Client: The target is a GNAT family N-acetyltransferase from Bacillota, and the chain may be only one domain of it. What is known of this family, and where does a binder sit?
Target sequence: MELTLKTDRLLLHQITEEDFEFLIKLETRPENKKYEMEGIPQKDSIIKRCKGFIESTRGLPEEGAIRYIVYNEKNEMIGDVSLTCNWEKTKEWEIGYAFLSEYWGNGYATEAVRSVINFAFKELRIHKLMAFINSENTRSVALAKRIGMVQEGHMREARLIDGKWNDEFVFTLLETDLEPEA
Starting binder, a 64-residue minibinder: PPEISEYLYHRFKRMIRQYKIINDIDGEIDIEELAENNDMYSYEYRYLKRHGYDLSYEALFADD

Predicted structure:
């Protein structure tokens, strides 16, 4: 199975252990992590999760997970996009993404995420894609809406962050919700 | 709504399987103890418990 994805401007490669320095940088950036957990994650925890993604890629296409590093047209690593199988029998998968703030505002995230969504439906043959997004993460909420995801849920007080309860939205996408490429 | 809780239930099962893989654990684990001592699992656990799910290891993996 070919796991490299290309768009007009971007190249997406599955992570390897050679990418851990970048992944630590990405996961310790406060502007990306403030909506997901208290504080900054420990380096050892990041590495364990990344190794888990690498190992889980062996379960594709039926189950498992894959995490992509996104490269822009200048060959800079700008973020990641991931797919994780939550229920193999029903082919229900989850998408996650994070991009370094210096690269925001260029349409990169939308372009990358659309490429991964197309791979998920066309190559992995999934049924349903989900995203769980902190309701105050307006950039991620806007991206989910822009790519055509539908808000199916609002989980009140889903996450405790810095002593404050945070709500989460549940966004979903079916293959029939995909926008035709213009 | 129950449909969202069902998504989370299977997501939680997947998170537990990944935890076992990452930590090279072959046997059962105490789910409540894990959730109480690890913030990554605590919020999903409490959400599902509030919605009436049995999250004991035996209940989660009875079909495995």

Consultant: These enzymes move an acetyl group from acetyl-CoA onto an amine. The site is a patch of strands flanked by helices and loops. Its strands mix greasy residues (Met130, Phe132, Met155) with charged ones (Glu92, Glu94, Lys128). A helix carrying Arg49 and Phe53 borders it on one side, and loops with Glu38 and Arg156 lie nearby. The binder lays its helix 1 across the strands, while its helix 3 reaches toward target Glu38 and Arg159. Everything here, structures and outcomes alike, is computed; no assay has tested any of it.

Client: The first candidate is Tyr7Ile + Gln18Trp, both on helix 1. How does it compare with the starting design?

Consultant: It is a better predicted binder, and becomes the incumbent. Tyr7 lies against target Glu92, Lys128 and Met130, with hydrogen bonds to Lys128 and Glu152. Ile7 gives those up and rests on Met130 and Phe132. Gln18 only grazes Ser56, whereas Trp18 covers Gly52, Phe53, Ala65 and Thr84. The added greasy contact probably helps, but the two replacements can't be separated.

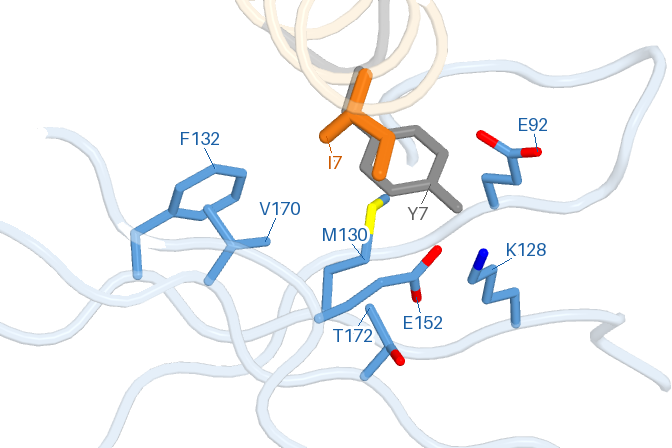
Close-up of Tyr7Ile, with the old side chain in gray, the new one in orange and target residues including Lys128, Met130 and Phe132 in blue. Only one of the repeated predictions is pictured each time, with dashes for its possible hydrogen bonds; a bond that most other predictions lack is treated as absent in the text.

Client: Next, Leu8Val + Asn23Gln, also on helix 1?

Consultant: This pair is predicted to be harmless: it ranks level with the incumbent, which stays. Leu8 sits on target Phe132 and Met155, while the smaller Val8 just brushes Met155. Asn23 has a marginal touch on Lys48, and Gln23 has no steady contact. The contacts alone don't explain why the loss at position 8 costs nothing.

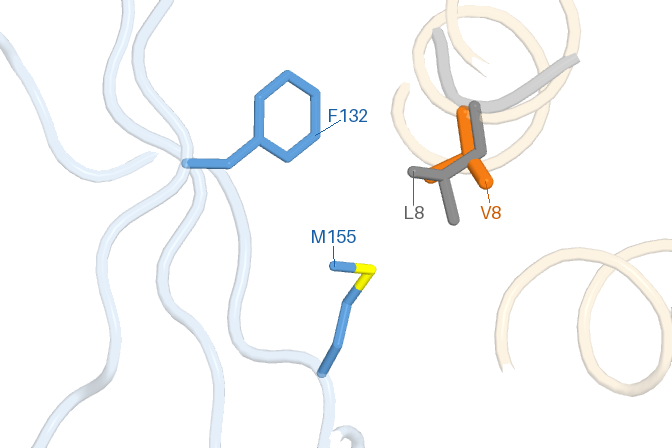
Close-up of Leu8Val beside target Phe132 and Met155.

Client: And Ile7Val + Leu8Thr on helix 1, with Tyr43His on helix 3?

Consultant: The trio is a much poorer predicted binder, so the incumbent holds. Val7 keeps Met130 but loses Phe132, and Thr8 is left with a faint touch on Met155. Tyr43 rests on Met155 and Ala158; His43 keeps only Ala158, adding a hydrogen bond to its backbone. The whole pose shifts, and binder Asp39 loses Met37. Smaller or more polar side chains probably suit this greasy area less, though the blame can't be divided.

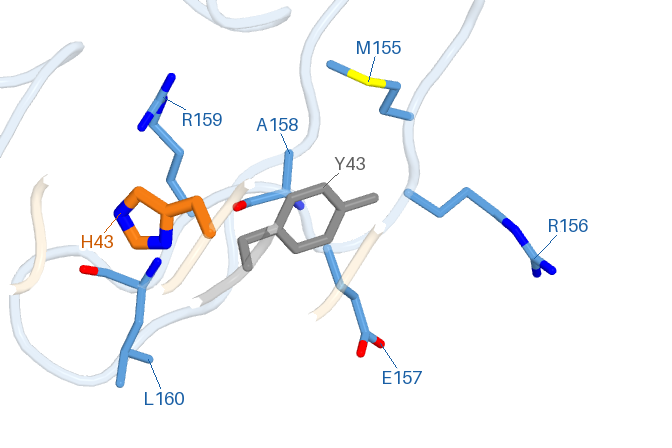
Close-up of Tyr43His near target Met155, Ala158 and Arg159.

Client: What of His10Met + Arg14Tyr + Trp18Met, all on helix 1?

Consultant: It underperforms in silico by a wide margin and is dropped. Met10 stays on target Trp87, as His10 does. Arg14 touches Thr84 and Asn86, hydrogen-bonds to Asn86 and forms a salt bridge with Glu94; Tyr14 keeps the touching but loses both polar links. Met18 loses every steady contact Trp18 had. Losing that broad aromatic surface is a likely part of the damage, alongside the lost charge pair.

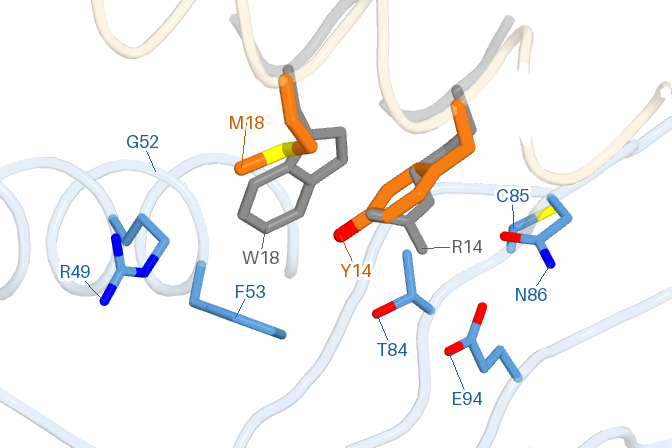
Close-up of Arg14Tyr and Trp18Met, with target Gly52, Phe53, Asn86 and Glu94 among the residues drawn.

Client: Then Leu8Phe + Arg11Tyr on helix 1, with Arg46Met on helix 3?

Consultant: This candidate is expected to hurt badly, and the incumbent stays. In the incumbent, Arg11 pairs with target Glu94 and lies on Asn86 and Phe132, despite having Arg159 close by. Arg46 merely skims Trp165. With the replacements, the model settles on no trustworthy placement, so there are no new contacts to read. One plausible factor is that Tyr11 has no positive charge to offer Glu94.

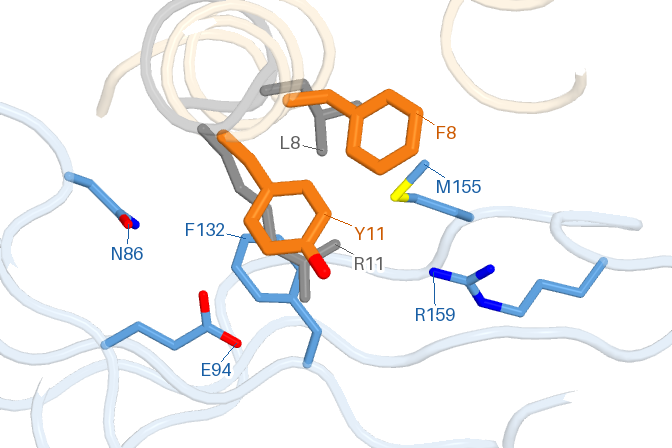
Close-up of Leu8Phe and Arg11Tyr, with target Glu94, Phe132 and Met155 among the residues drawn.

Client: How about Ile4Leu + His10Arg on helix 1 and Glu36Lys on helix 2?

Consultant: It is a poorer predicted binder than the incumbent, and isn't kept. Ile4 sits on target Gly153; Leu4 only skims His154 and Val170. Arg10 keeps Trp87 and gains a salt bridge with Glu92, and the neighboring Lys13 now reaches Trp87 too. Position 36 has no steady contact either way. The weaker hold at position 4 may outweigh the gain at 10, but that remains a guess.

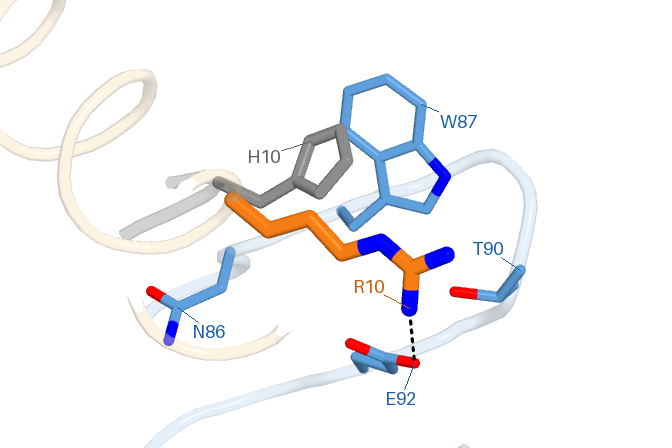
Close-up of His10Arg near target Trp87 and Glu92.

Client: And Arg11Met on helix 1 with Glu44Gln + Arg46Gly on helix 3?

Consultant: Another much poorer predicted binder; the incumbent is unchanged. Arg11 gives up its pairing with target Glu94, and Glu44 its salt bridge with Arg159. Neither Met nor Gln carries a charge, which may be why the model no longer finds a placement it can trust. Arg46 had little contact to lose.

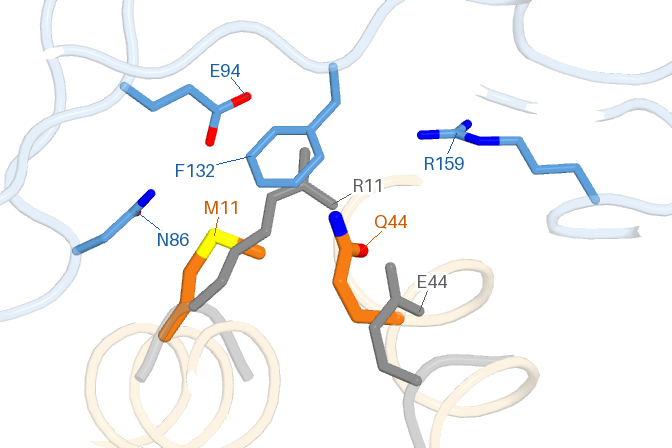
Close-up of Arg11Met and Glu44Gln near target Glu94, Phe132 and Arg159.

Client: Does Ile4Asn + His10Tyr, on helix 1, do any better or worse?

Consultant: Worse: the pair underperforms the incumbent in silico and is set aside. Asn4 has only a light touch on target Glu152 and Gly153, where Ile4 sat firmly on Gly153. Tyr10 stays on Trp87. Since position 10 keeps its partner, polar Asn4 is the likelier weak point, though no candidate isolates it.

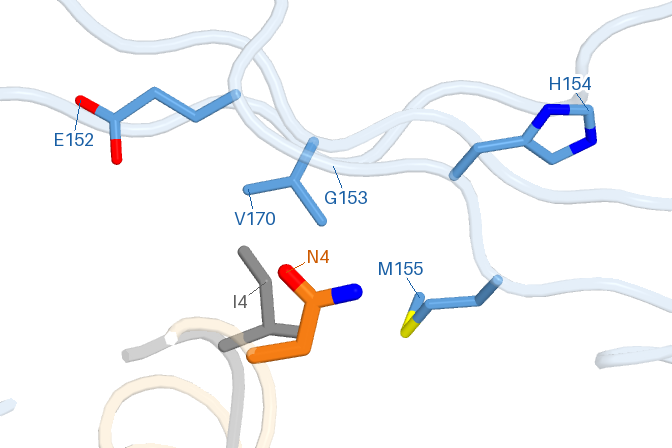
Close-up of Ile4Asn near target Glu152, Gly153 and Val170.

Client: Next, Arg14Gln + Ile21Val on helix 1, with Asp63Arg in the loop near the end of the chain?

Consultant: These are predicted to be harmless, level with the incumbent, which stays. Gln14 loses the salt bridge with target Glu94 but hydrogen-bonds to both Glu94 and Asn86. Val21 grazes Lys48 and Gly52, and Arg63 loses a marginal touch on Lys89. Elsewhere Arg11 gains a salt bridge with Glu168. The polar links kept at 14, and that new pairing, may cover for the lost charge.

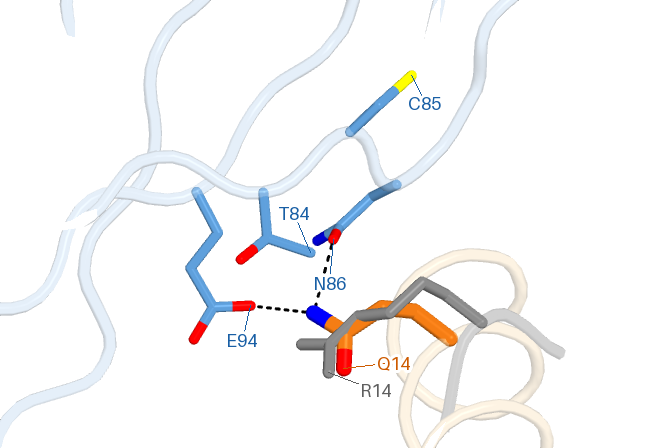
Close-up of Arg14Gln near target Thr84, Asn86 and Glu94.

Client: What does His10Leu + Arg11Leu do on helix 1?

Consultant: It is expected to hurt severely, so the incumbent remains. Leu10 still rests on target Trp87. Leu11 keeps Phe132 but loses Asn86 and the salt bridge with Glu94, while Ile7 picks up Val170. With position 10 holding its contact, the uncharged side chain at 11 is the stronger suspect.

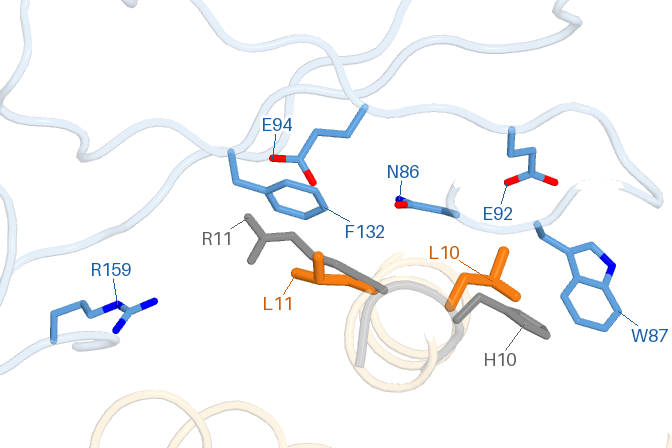
Close-up of His10Leu and Arg11Leu near target Trp87, Glu94 and Phe132.

Client: And His10Met on helix 1 with Tyr43Val on helix 3?

Consultant: No real change is predicted, and the incumbent keeps its place. Met10 stays on target Trp87. Val43 keeps Met155 and Ala158 and adds Arg159. Glu44 loses its salt bridge with Arg159, but Arg46 gains a hydrogen bond to the backbone of Ala158 and Tyr47 now meets Met155. These gains and losses may roughly cancel.

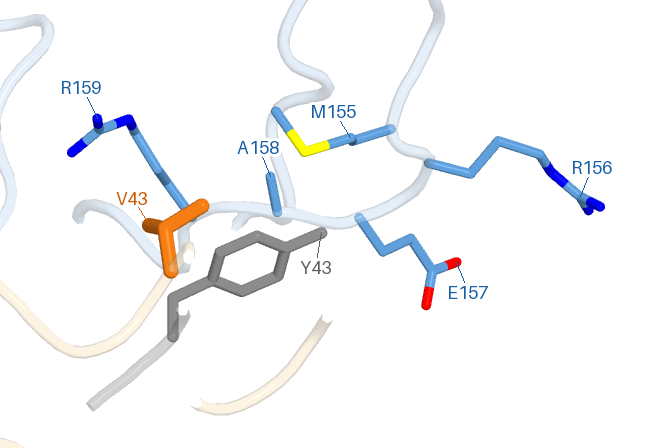
Close-up of Tyr43Val near target Met155, Ala158 and Arg159.

Client: Then Glu3Tyr + His10Trp + Arg11Met, again on helix 1?

Consultant: This is a far poorer predicted binder than the incumbent, and goes no further. Glu3 only brushes target Glu152, His10 lies on Trp87, and Arg11 pairs with Glu94. No reliable placement emerges for the new side chains. Removing the charge at 11 may contribute, but the three replacements can't be told apart.

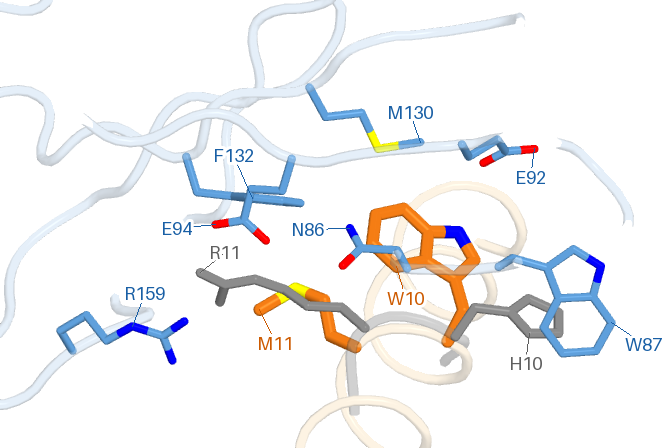
Close-up of His10Trp and Arg11Met, with target Trp87, Glu94 and Phe132 among the residues drawn.

Client: How does Ile7Lys on helix 1 fare with Asp39Glu + Arg46Gln on helix 3?

Consultant: It underperforms in silico, and the incumbent stands. Lys7 forms a salt bridge with target Glu92 and keeps Met130, but loses Phe132 and comes near the like-charged Lys128. Glu39 loses Met37 and sits near Glu38, another like charge. Gln46 has no steady contact. The repulsion at both places probably counts against it.

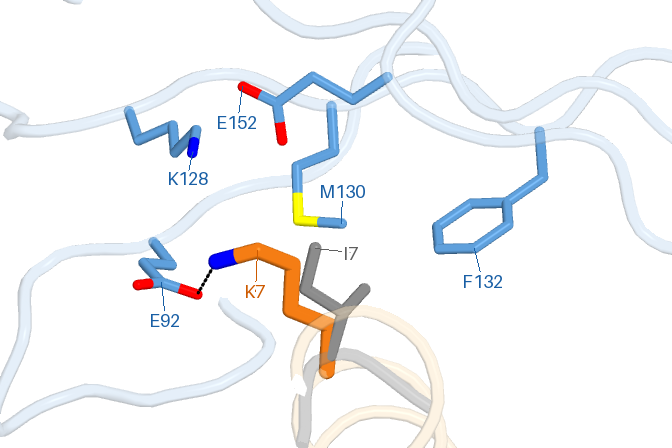
Close-up of Ile7Lys near target Glu92, Lys128, Met130 and Phe132.

Client: And Arg14Ser + Ile22Glu on helix 1 with Met40Lys on helix 3?

Consultant: This one outperforms the incumbent in silico and takes its place. Ser14 loses Thr84 and the salt bridge with target Glu94 but still hydrogen-bonds to Asn86. Ile22 lies on Lys48 and Arg49; Glu22 keeps Arg49 and adds a salt bridge with it. Met40 skims Glu38, while Lys40 forms a salt bridge there. Arg11 now pairs with Glu168 as well as Glu94. The new opposite-charge pairs are a reasonable explanation, though not one that credits any single replacement.

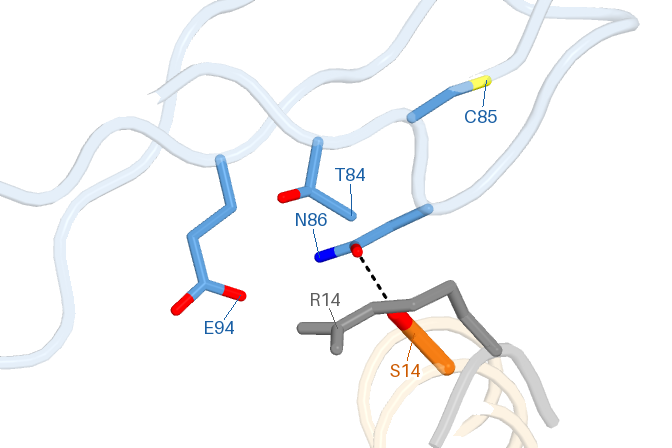
Close-up of Arg14Ser near target Thr84, Asn86 and Glu94.

Client: Against that new incumbent, what about Lys13Arg on helix 1 and His51Gln on helix 3?

Consultant: Both together are predicted to be harmless, with no gain to carry forward. Arg13 has a slight touch on target Asn86 where Lys13 had nothing steady. Position 51 stays out of contact, and Ile4 loses Gly153. With so little changed at the interface, a level result is unsurprising.

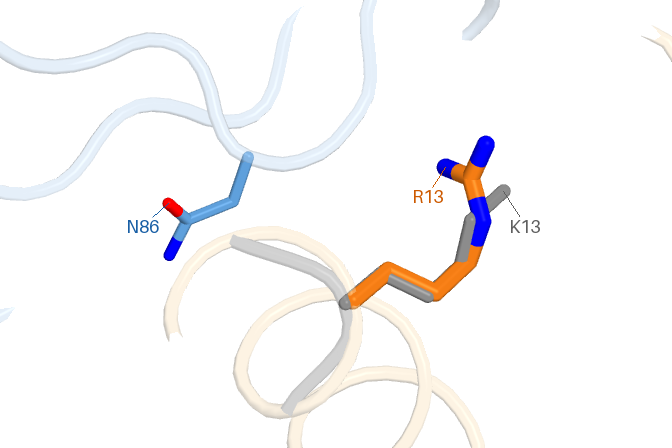
Close-up of Lys13Arg near target Asn86.

Client: And Glu3Gln + His10Arg + Lys13Arg, on helix 1?

Consultant: Level again, so the incumbent stays. Glu3 has a salt bridge with target Lys128 but sits near Glu152; Gln3 keeps only a light touch on Glu152. Arg10 holds Trp87 and adds a salt bridge with Glu92, and Arg13 also reaches Trp87. Ile4 again loses Gly153. The charge pair gained at 10 may offset the one lost at 3.

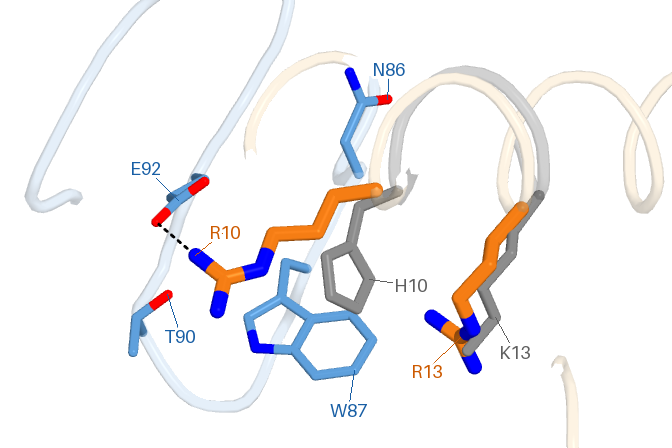
Close-up of His10Arg and Lys13Arg near target Asn86, Trp87 and Glu92.

Client: Next, Ile7Asp + Arg11Ile on helix 1, with Lys40Tyr on helix 3?

Consultant: It is a much poorer predicted binder, and the incumbent holds. Asp7 pairs with target Lys128 but nears Glu92 and loses Phe132. Ile11 rests on Met130 and Phe132 without the salt bridges to Glu94 and Glu168. Tyr40 trades its pairing with Glu38 for contact with Met37 and Arg159. Ile4, Leu8 and Asp39 lose contacts too. Lost charge pairs are a likely part of the cost.

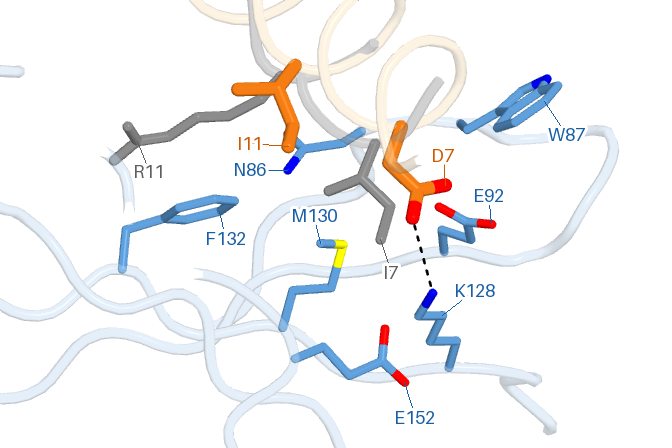
Close-up of Ile7Asp and Arg11Ile, with target Glu92, Lys128, Met130 and Phe132 among the residues drawn.

Client: And Ile7Leu + Arg11Phe + Ile21Leu, on helix 1?

Consultant: This trio is expected to hurt, and isn't adopted. Leu7 keeps target Met130 but loses Phe132. Phe11 lies on Glu94 and Phe132 but can't form Arg11's salt bridges. Leu21 sits on Gly52, a small gain. The missing charge at 11 again looks costly, though position 7 changes as well.

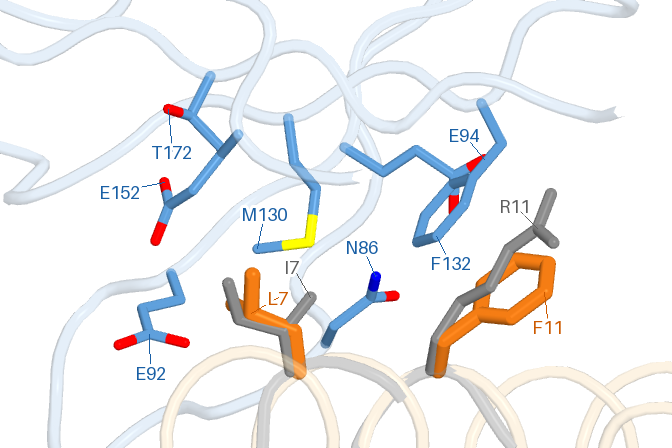
Close-up of Ile7Leu and Arg11Phe, with target Glu94, Met130 and Phe132 among the residues drawn.

Client: Which design finishes best?

Consultant: The one carrying Tyr7Ile, Gln18Trp, Arg14Ser, Ile22Glu and Met40Lys. It is a far better predicted binder than the starting design, and its modelled interface is confident.
Final sequence: PPEISEILYHRFKSMIRWYKIENDIDGEIDIEELAENNDKYSYEYRYLKRHGYDLSYEALFADD

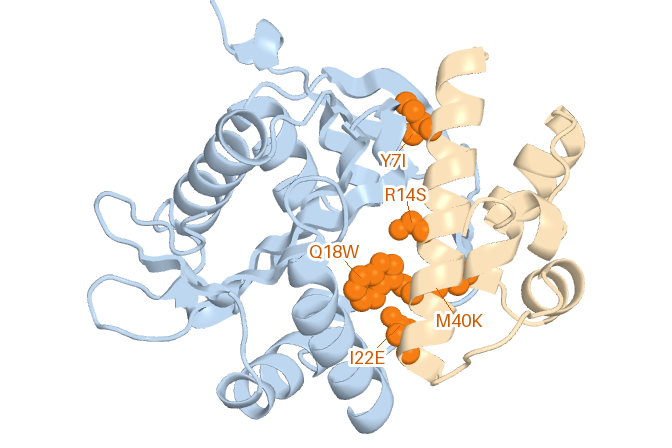
The whole final complex, with the target in pale blue, the binder in pale orange and the side chains that differ from the start as orange spheres.

Client: So what does this target want from a binder?

Consultant: The predictions favor a positive charge at binder position 11, facing target Glu94 and Glu168. Every candidate that replaces Arg11, whether with Tyr, Met, Leu, Ile or Phe, ranks lower, although always with other replacements alongside.

At position 7 they favor Ile, resting on Met130 and Phe132; candidates with Val, Leu, Lys or Asp there all rank lower, again in company. At 18 they favor a broad aromatic such as Trp over Gly52 and Phe53. Ile at 4 looks worth keeping, since candidates with Leu or Asn do worse.

At the edges, opposite charges look useful: Glu22 toward Arg49, Lys40 toward Glu38. Position 14 needs no charge, since Gln and Ser both appear in candidates that hold level or improve, each keeping a hydrogen bond to Asn86. Position 10 is forgiving: Met and Arg both appear in level candidates, and every replacement with a trusted placement stays on Trp87. Val is tolerated at 8 and at 43.

What the predictions advise against is swapping Arg11 for an uncharged side chain, trading the greasy contact at 7 for charge, or placing like charges together, as with Glu39 near target Glu38. Most of these lessons come from combined replacements, so single changes would be the clearest next test.